# Designing a minibinder for PilT

The target is the twitching motility protein PilT from Mesotoga, possibly a single domain of it.

Target sequence: MFVLDNTVLANFAAIDRINTLESILSNRAVIPFHVVHEFHNSGKFSGMVLSIPFVQIVDRDLELFENSITSLGFSGLGKGELSCIFIVSVAELADAILTDDNLARKYCEKYNIEFHVSTCLLLVSKGDCFPSKMPRPFYQI

Starting binder: PGRVEDDRYEVNPVRFALQKAQRLAADHPQFDGDIRDLEGEFAEIEDVFREVEVEGDEPNPPLDQKLMVLMNKLILDIAEVEDAVRAA

Folding the sequences together gives this model.
């Protein structure tokens, strides 16, 4: 089960390929409500229907989590990124994060959270790469 | 070899995907124009990647996003050409 960050949604929307993203992820992904809200409020995508299920986080729980993340030195993550990390690490509703954001990736690397970038997702889906967990070693080959 | 956490190394898998498409279309000259178009997309990716390298480790979110958008587009365009070649 994956959780989507707004960076991945926005990057696929920029090339008019949201339907392709949803087809690849069918039944294997969730989107945090903060990510959906941010995506729709961009003005470009306000009418776009997303088929991936939404997950709502209680605002108080996210605020407490943000405080703990900031005290660890990661004060720069947006609410979308914080929601994704919360869903994997606290709520345990997903196993991995799909994100193209460099700070979110650094957090995942430090705290051993599985993450994947959009290019790796696409390459695996077209059959050009089949790593067991999409780890970083394929960048060295 | 010590830059496995750097976005710059993601370009190599996209290069390999392009090379696979080139090999698949090698005996199908009706797709030579499509392959040249893919090569042009990859050249733009290489130019953007060099600009990322000049900035070093300092983040540039608009440039990083441009690189990811271009790579995602090329991967999908490669898949479309490969599907057309297999159908021919």
């Amino acid at each position: 089960m994956f959780v989507l960050d707004n960076t991945v949604l926005a990057n696929f929307a920029a090339i008019d390929r949201i339907n392709t993203l949803e087809s690849i992820l069918s039944n294997r992904a969730v989107i945090p409500f903060h990510v959906v809200h941010e995506f729709h409020n961009s003005g470009k995508f306000s009418g776009m229907v997303l088929s991936i299920p939404f997950v709502q986080i209680v605002d108080r729980d996210l605020e407490l989590f943000e405080n703990s993340i900031t005290s660890l030195g990661f004060s720069g993550l947006g609410k979308g990124e914080l929601s994704c990390i919360f869903i994997v690490s606290v709520a345990e509703l997903a196993d991995a994060i799909l994100t193209d954001d460099n700070l979110a990736r650094k957090y995942c690397e430090k705290y051993n959270i599985e993450f994947h970038v959009s290019t790796c997702l696409l390459l695996v889906s077209k059959g050009d790469c089949f790593p067991s967990k999409m780890p970083r070693p394929f960048y060295q080959i | 070899p010590g830059r496995v956490e750097d976005d710059r190394y993601e370009v190599n898998p996209v290069r390999f995907a392009l090379q696979k498409a080139q090999r698949l279309a090698a005996d199908h000259p009706q797709f030579d124009g499509d392959i040249r178009d893919l090569e042009g997309e990859f050249a733009e990716i290489e130019d953007v990647f060099r600009e990322v390298e000049v900035e070093g480790d300092e983040p540039n979110p608009p440039l990083d996003q441009k690189l990811m958008v271009l790579m995602n587009k090329l991967i999908l365009d490669i898949a479309e050409v490969e599907d057309a070649v297999r159908a021919a």

All structures and binding effects here come from computational prediction, not from measurement.

## A17->W

Does A17->W weaken or strengthen predicted binding? It weakens it, so the starting binder remains the parent, the best design so far.

A17, in the binder's helix 1, only grazes target L123, K126 and D128. Tryptophan may be too bulky here, but the mutant cannot be placed reliably on the target, leaving the cause uncertain.

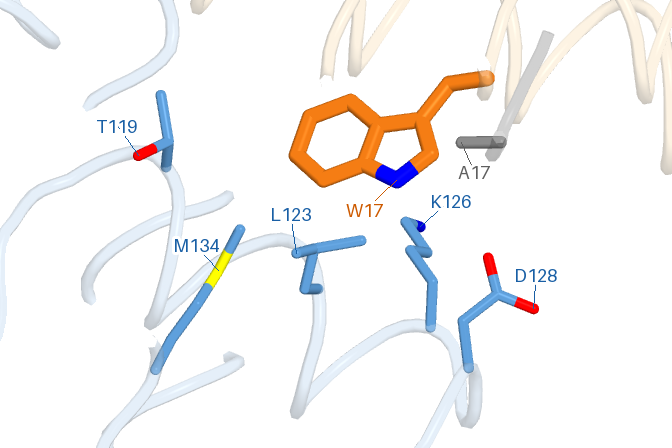
A17->W near target L123, K126 and D128, with the old side chain gray, the new one orange and target residues blue. Here and below, any dashes link polar atoms that lie close in one sampled model; only those that persist from model to model count as bonds in the text.

## V4->I + D6->G + K73->N + I75->Y

Is it true that these mutations leave binding unaffected? No, predicted binding drops sharply, and the parent stays.

In the parent's helix 3, I75 nestles against target T119, L122, L123 and K126, and K73 against I15. V4 and D6 in helix 1 merely brush target Y139 and R136. Tyrosine might crowd I75's site and glycine might loosen helix 1, but no dependable complex emerges to check either idea.

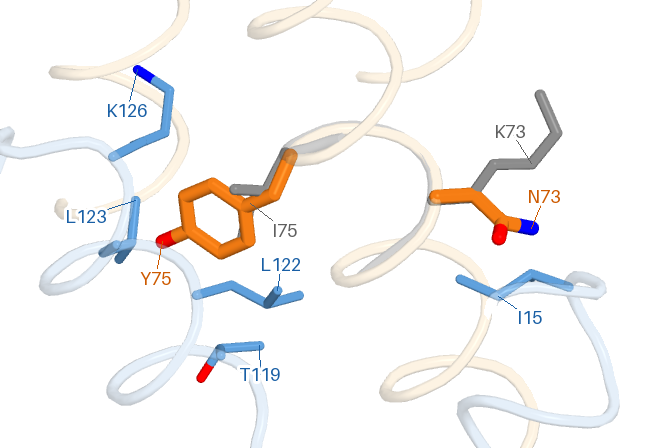
I75->Y and K73->N, overlaid on the parent's pose, near target I15, T119, L122 and L123.

## E5->D + A17->L + M68->I + D77->A

How is predicted binding affected by this set? Negatively, so it is dropped.

The parent's E5 has a backbone hydrogen bond with target R136, and M68 in helix 3 rests against target D100 and T119. A17 and D77 are peripheral. Since the mutant's placement is uncertain, the contacts cannot explain the loss.

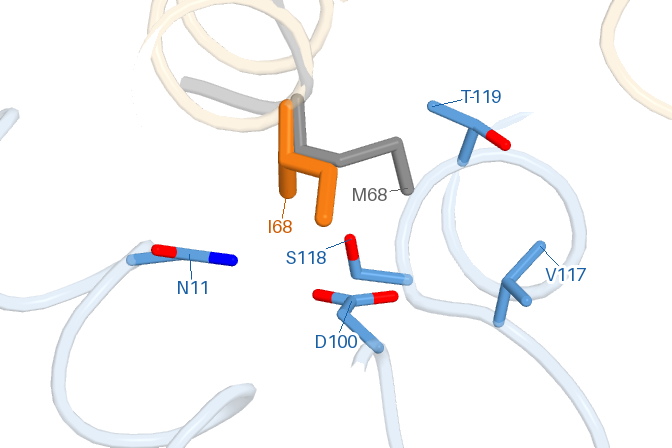
M68->I, overlaid on the parent's pose, near target N11, D100 and T119.

## E5->M + E10->V + A17->G + Q65->K

What is the predicted binding consequence of these mutations? Decline, and a steep one. The parent stands.

Valine cannot form E10's salt bridge to target R105, and lysine puts a charge where Q65 hydrogen-bonds to target N11. Methionine removes another acid from helix 1, while glycine may destabilize it. These are only possible causes, as the model finds no trustworthy binding arrangement.

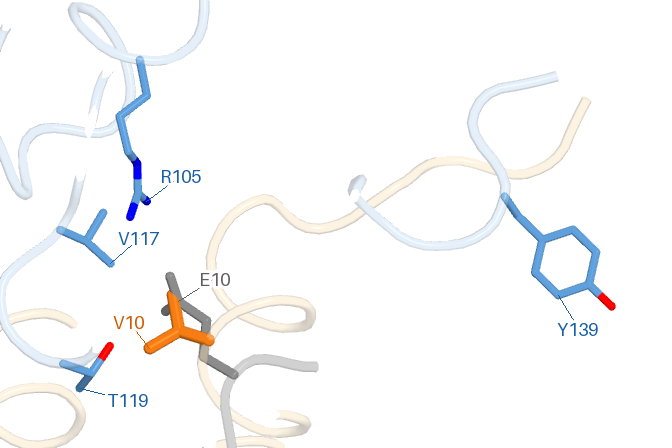
E10->V near target R105, V117 and T119.

## D6->F + P13->Q + A79->F

Compared with the parent, does this version bind better? Yes, predicted binding improves, and it becomes the parent.

All three positions previously made only glancing contact. Now F6 lies against target R105, F115 and V117, Q13 meets target F130, and F79 in helix 3 covers target L122 and K126. The binder shifts: its E10 hydrogen-bonds to target T119, and its D83 replaces E82 as the salt-bridge partner of target K126.

The rings plausibly bury nonpolar surface, including the carbon stems of arginine and lysine, and removing proline may steady helix 1. No single mutation can be credited.

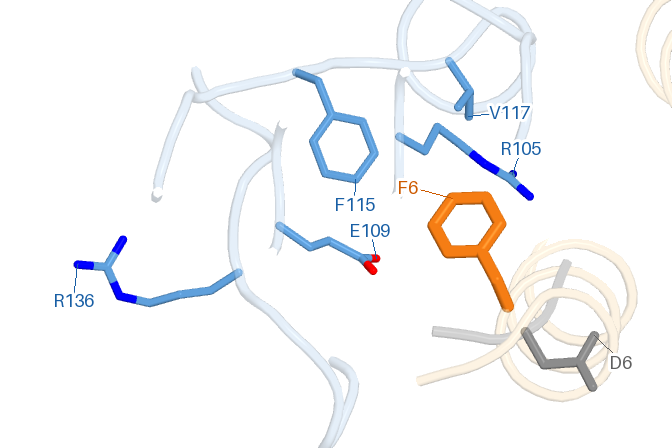
D6->F near target R105, F115 and V117.

## K20->S + M68->I + E80->D

Do these mutations weaken or strengthen binding? Neither; the prediction is steady, and the parent is kept.

S20 in helix 1 gives up lysine's salt bridge to target D128. I68 keeps target D100 while trading S118 for N11, and D80 preserves the salt bridge to target R17. The D128 bridge therefore looks dispensable, unless the other changes compensate.

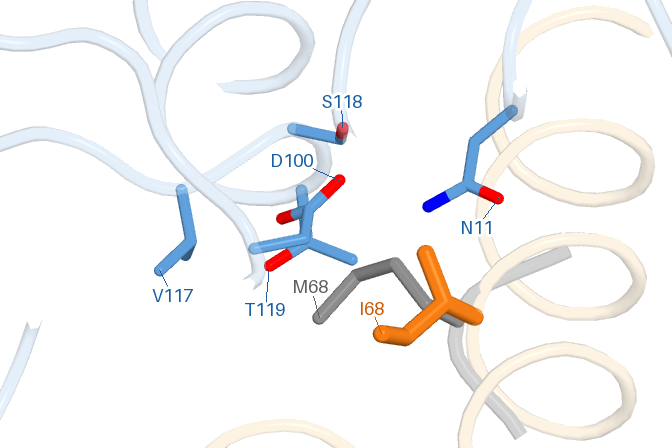
M68->I near target N11, D100 and S118.

## F6->A + E10->K + F79->L + E80->Q

Would this combination leave binding unaffected? No, predicted binding falls a long way, and the parent is unchanged.

Both newly added rings disappear. E10, the hydrogen-bond partner of target T119, becomes positive near target R105, and Q80 lacks the charge to pair with target R17. Any of these could hurt, but the modelled complex is too uncertain to say which.

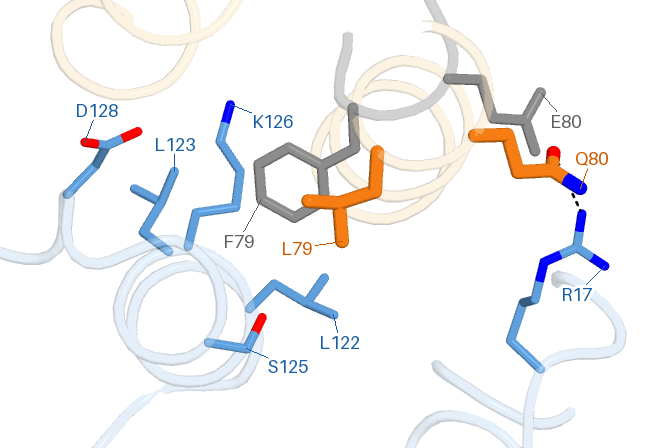
F79->L and E80->Q near target R17, L122 and K126.

## F16->M

How does F16->M affect predicted binding? It doesn't, really, and it is not carried forward.

The parent's F16, in helix 1, leans on target F130, whereas methionine makes no lasting contact. That aromatic pairing apparently contributes little.

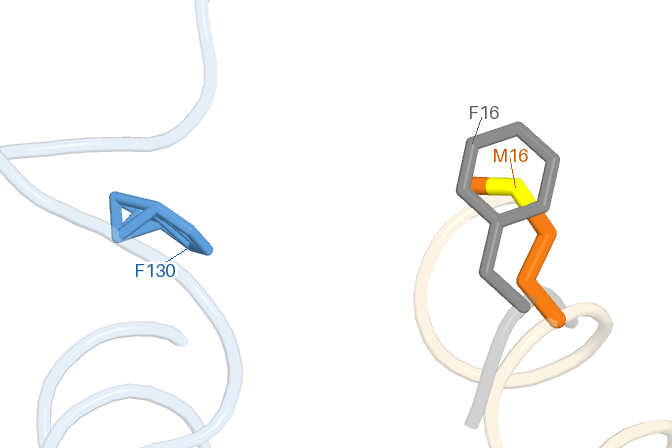
F16->M near target F130.

## N72->I

What verdict describes the predicted effect of N72->I? Improvement, and a large one. This is the new parent.

N72, in the middle of helix 3, hydrogen-bonds to target S118 and touches L122. Isoleucine gives up the bond but stays against both, and also reaches target N11, F12 and I15. The binder's M68 gains contact with target T119.

This mutation stands alone, so the gain belongs to it. The likely reason is that a largely hydrophobic pocket between target helices is better filled by a nonpolar side chain than by an amide, which is costly to strip of water.

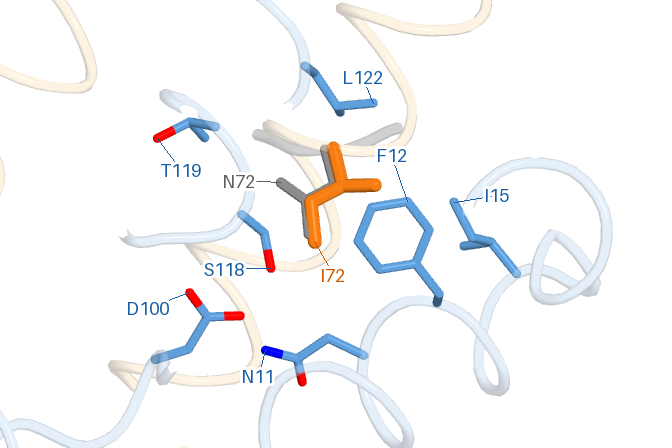
N72->I among target N11, F12, I15, S118 and L122.

## F6->R + I72->V + E80->D

Does this version improve on the parent? No, predicted binding declines greatly, and it is set aside.

Valine, one carbon smaller than isoleucine, retains target F12, S118 and L122 but no longer reaches N11 or I15. R6 forms a salt bridge with target E109, yet sits beside the like-charged R105. D80 still pairs with target R17 and appeared earlier in a neutral design, so an underfilled pocket and the loss of F6 are likelier causes.

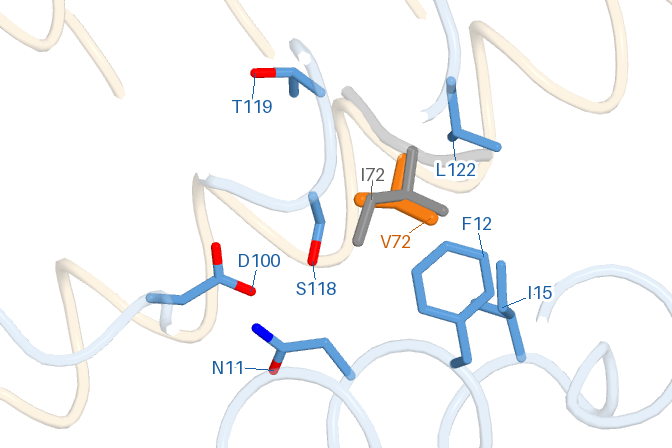
I72->V among target N11, F12, I15, S118 and L122.

## P1->Y + K20->F + I75->K + F79->H

Do these mutations weaken or strengthen predicted binding? They weaken it severely, and the parent holds.

K75 hydrogen-bonds to the backbone of target T119 but abandons L122 and L123. H79 keeps target L122 and loses K126, while F20 lets go of D128. At the binder's tip, Y1 swaps proline's contact with target F138 for a backbone hydrogen bond to R105. The binder moves, breaking D64's hydrogen bond to target N102. The new bonds probably cannot repay the lost cover over the target's leucines.

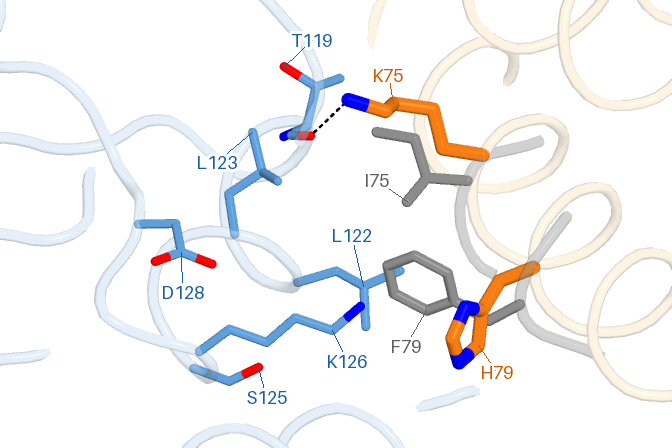
I75->K and F79->H near target T119, L122, L123 and K126.

## R3->L + Q13->R + A17->V + D77->K

Is binding unaffected by this set? No, it is predicted to drop, so the parent stays.

All four positions start with only faint contact. L3 now meets target N102, L103 and K106, and V17 meets L123. R13 lies along target L123 and F130 and hydrogen-bonds to the backbone of F130 and P131. However, K77 no longer brushes target R17, and the binder's F6 and V69 lose target V117 and A14, respectively. The contacts do not clearly explain the decline; adding them is no guarantee of improvement.

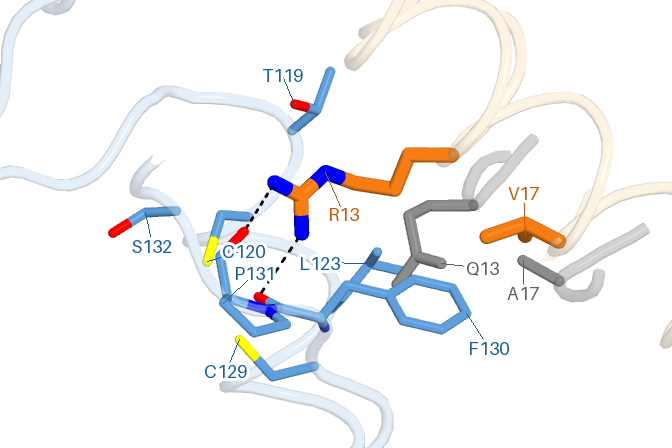
Q13->R and A17->V near target L123, F130 and P131.

## Q13->L + A17->G + D64->W

How is predicted binding affected here? Very negatively, and the design is discarded.

L13 settles against target L123 and F130, but G17 loses touch with them. W64, in helix 3, only skims target N102, where aspartate made a hydrogen bond. Nearby, the binder's Q65 loses its bond to target N11, and M68 leaves T119. Disrupting this polar stretch may be costly, as may glycine within a helix.

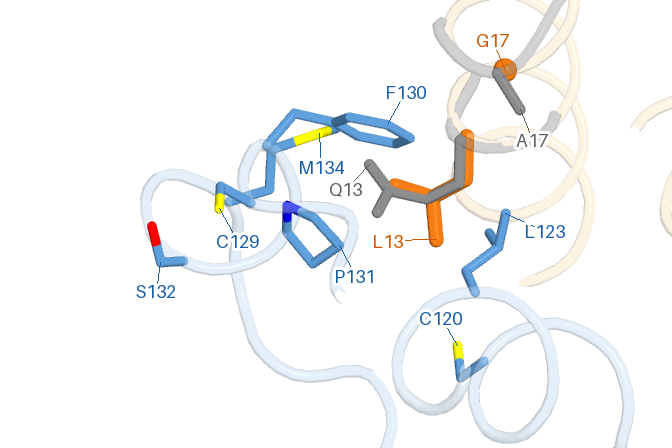
Q13->L and A17->G near target L123, F130 and P131.

## G2->S + D7->L + E10->D + Q65->S

What do these mutations bring to predicted binding? Improvement. This design takes over as parent.

The shorter D10 exchanges a hydrogen bond to target T119 for a salt bridge with R105. The binder's F6 leaves target V117 for K106 and E109, and P1 also reaches E109. L7 just brushes target N102 and R105, S2 stays clear, and S65 gives up glutamine's hydrogen bond to target N11. A better seating of helix 1 may explain the gain, though no mutation is isolated.

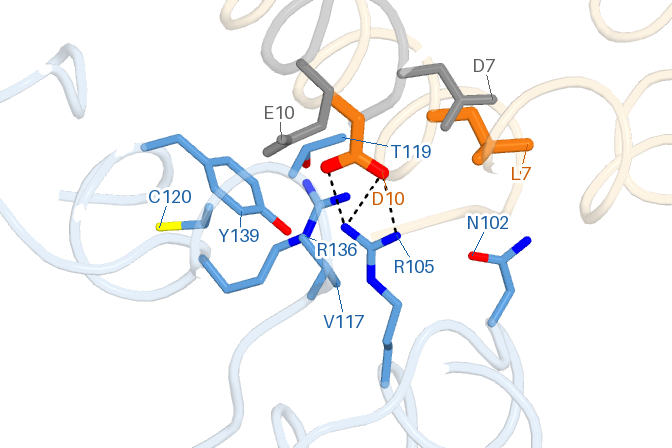
E10->D and D7->L near target N102, R105 and T119.

## F6->D + L7->Y + Y9->G + F79->D

Does this version bind better than the parent? No, predicted binding declines, and the parent is retained.

D6 pairs with target K106 but sits near the like-charged E109. D79 pairs with target K126 but uncovers L122 and L123. G9 loses tyrosine's contact with target P135, while Y7 remains marginal. The binder's D64 also loses target N102, and M68 and I72 lose N11. Salt bridges seem a poor exchange for this aromatic packing.

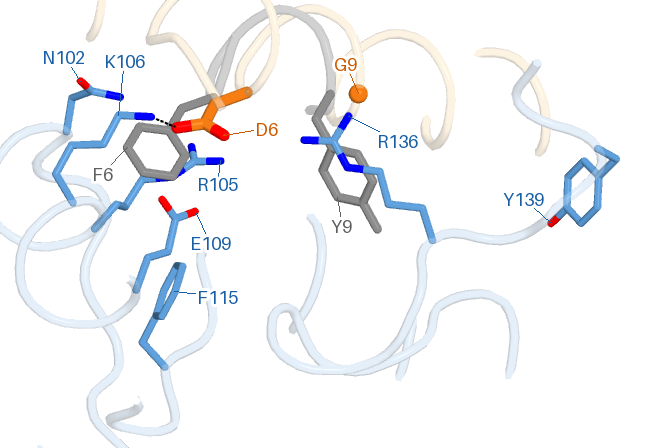
F6->D and Y9->G near target R105, K106 and E109.

## Q13->V + K20->I + L76->Y

Do these mutations weaken or strengthen predicted binding? They weaken it, and they are not kept.

Y76 retains leucine's contacts with target R17 and L122 and adds F12, I15 and T20. V13 picks up target C120, but I20 forfeits the D128 salt bridge, and the binder's Y9 loses target P135. Since an earlier design lost that bridge without net cost, crowding by Y76 or valine's poor fit to a helix may matter more. The contacts do not settle it.

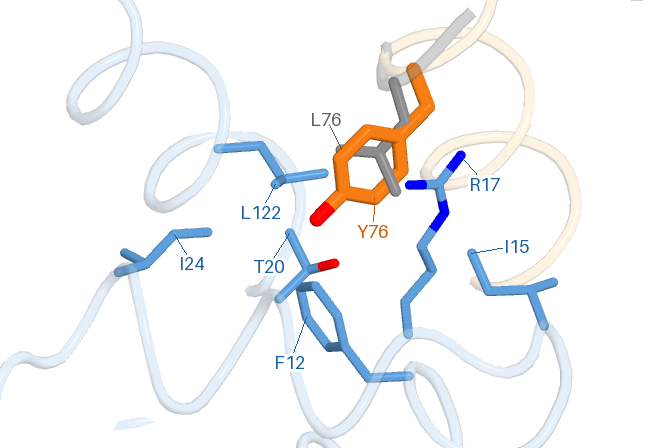
L76->Y near target F12, I15, R17, T20 and L122.

## The best design

The best design carries G2->S + D6->F + D7->L + E10->D + P13->Q + Q65->S + N72->I + A79->F. It is predicted to bind far better than the starting binder, with a confidently modelled interface.

Final binder: PSRVEFLRYDVNQVRFALQKAQRLAADHPQFDGDIRDLEGEFAEIEDVFREVEVEGDEPNPPLDSKLMVLMIKLILDIFEVEDAVRAA

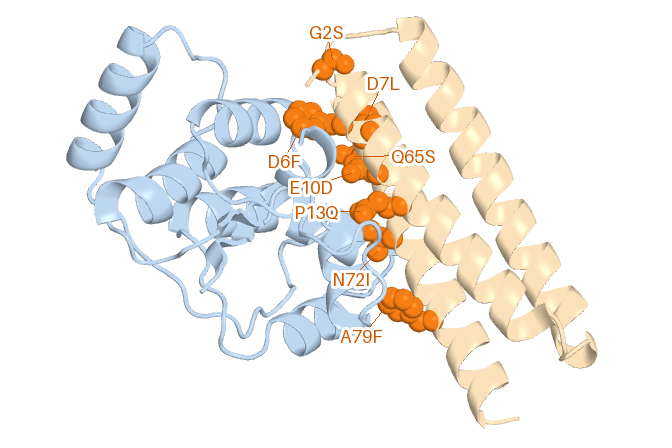
The whole final complex, with the target pale blue, the binder pale orange and the side chains that differ from the start as orange spheres.

## What this target wants

The predictions favor a hydrophobic face on binder helix 3. The clearest evidence is for isoleucine at 72, filling the pocket lined by target N11, F12, I15, S118 and L122. Binder I75, L76 and F79 extend the cover over target L122 and L123, with M68, V69 and M71 alongside.

On helix 1, they favor an aromatic residue at 6 against target R105, K106 and E109, an acid at 10 for R105, and a small residue at 17. At the edges, binder D64 and D83 supply polar partners for target N102 and K126. Binder positions 16 and 20 appear more forgiving.

The predictions discourage tryptophan at 17 and a polar or undersized residue at 72. They also argue against charges at 6, 75 or 79, tyrosine at 75 or 76, and glycine within helix 1. Apart from W17 and N72, these warnings rest on combined mutations and are less certain.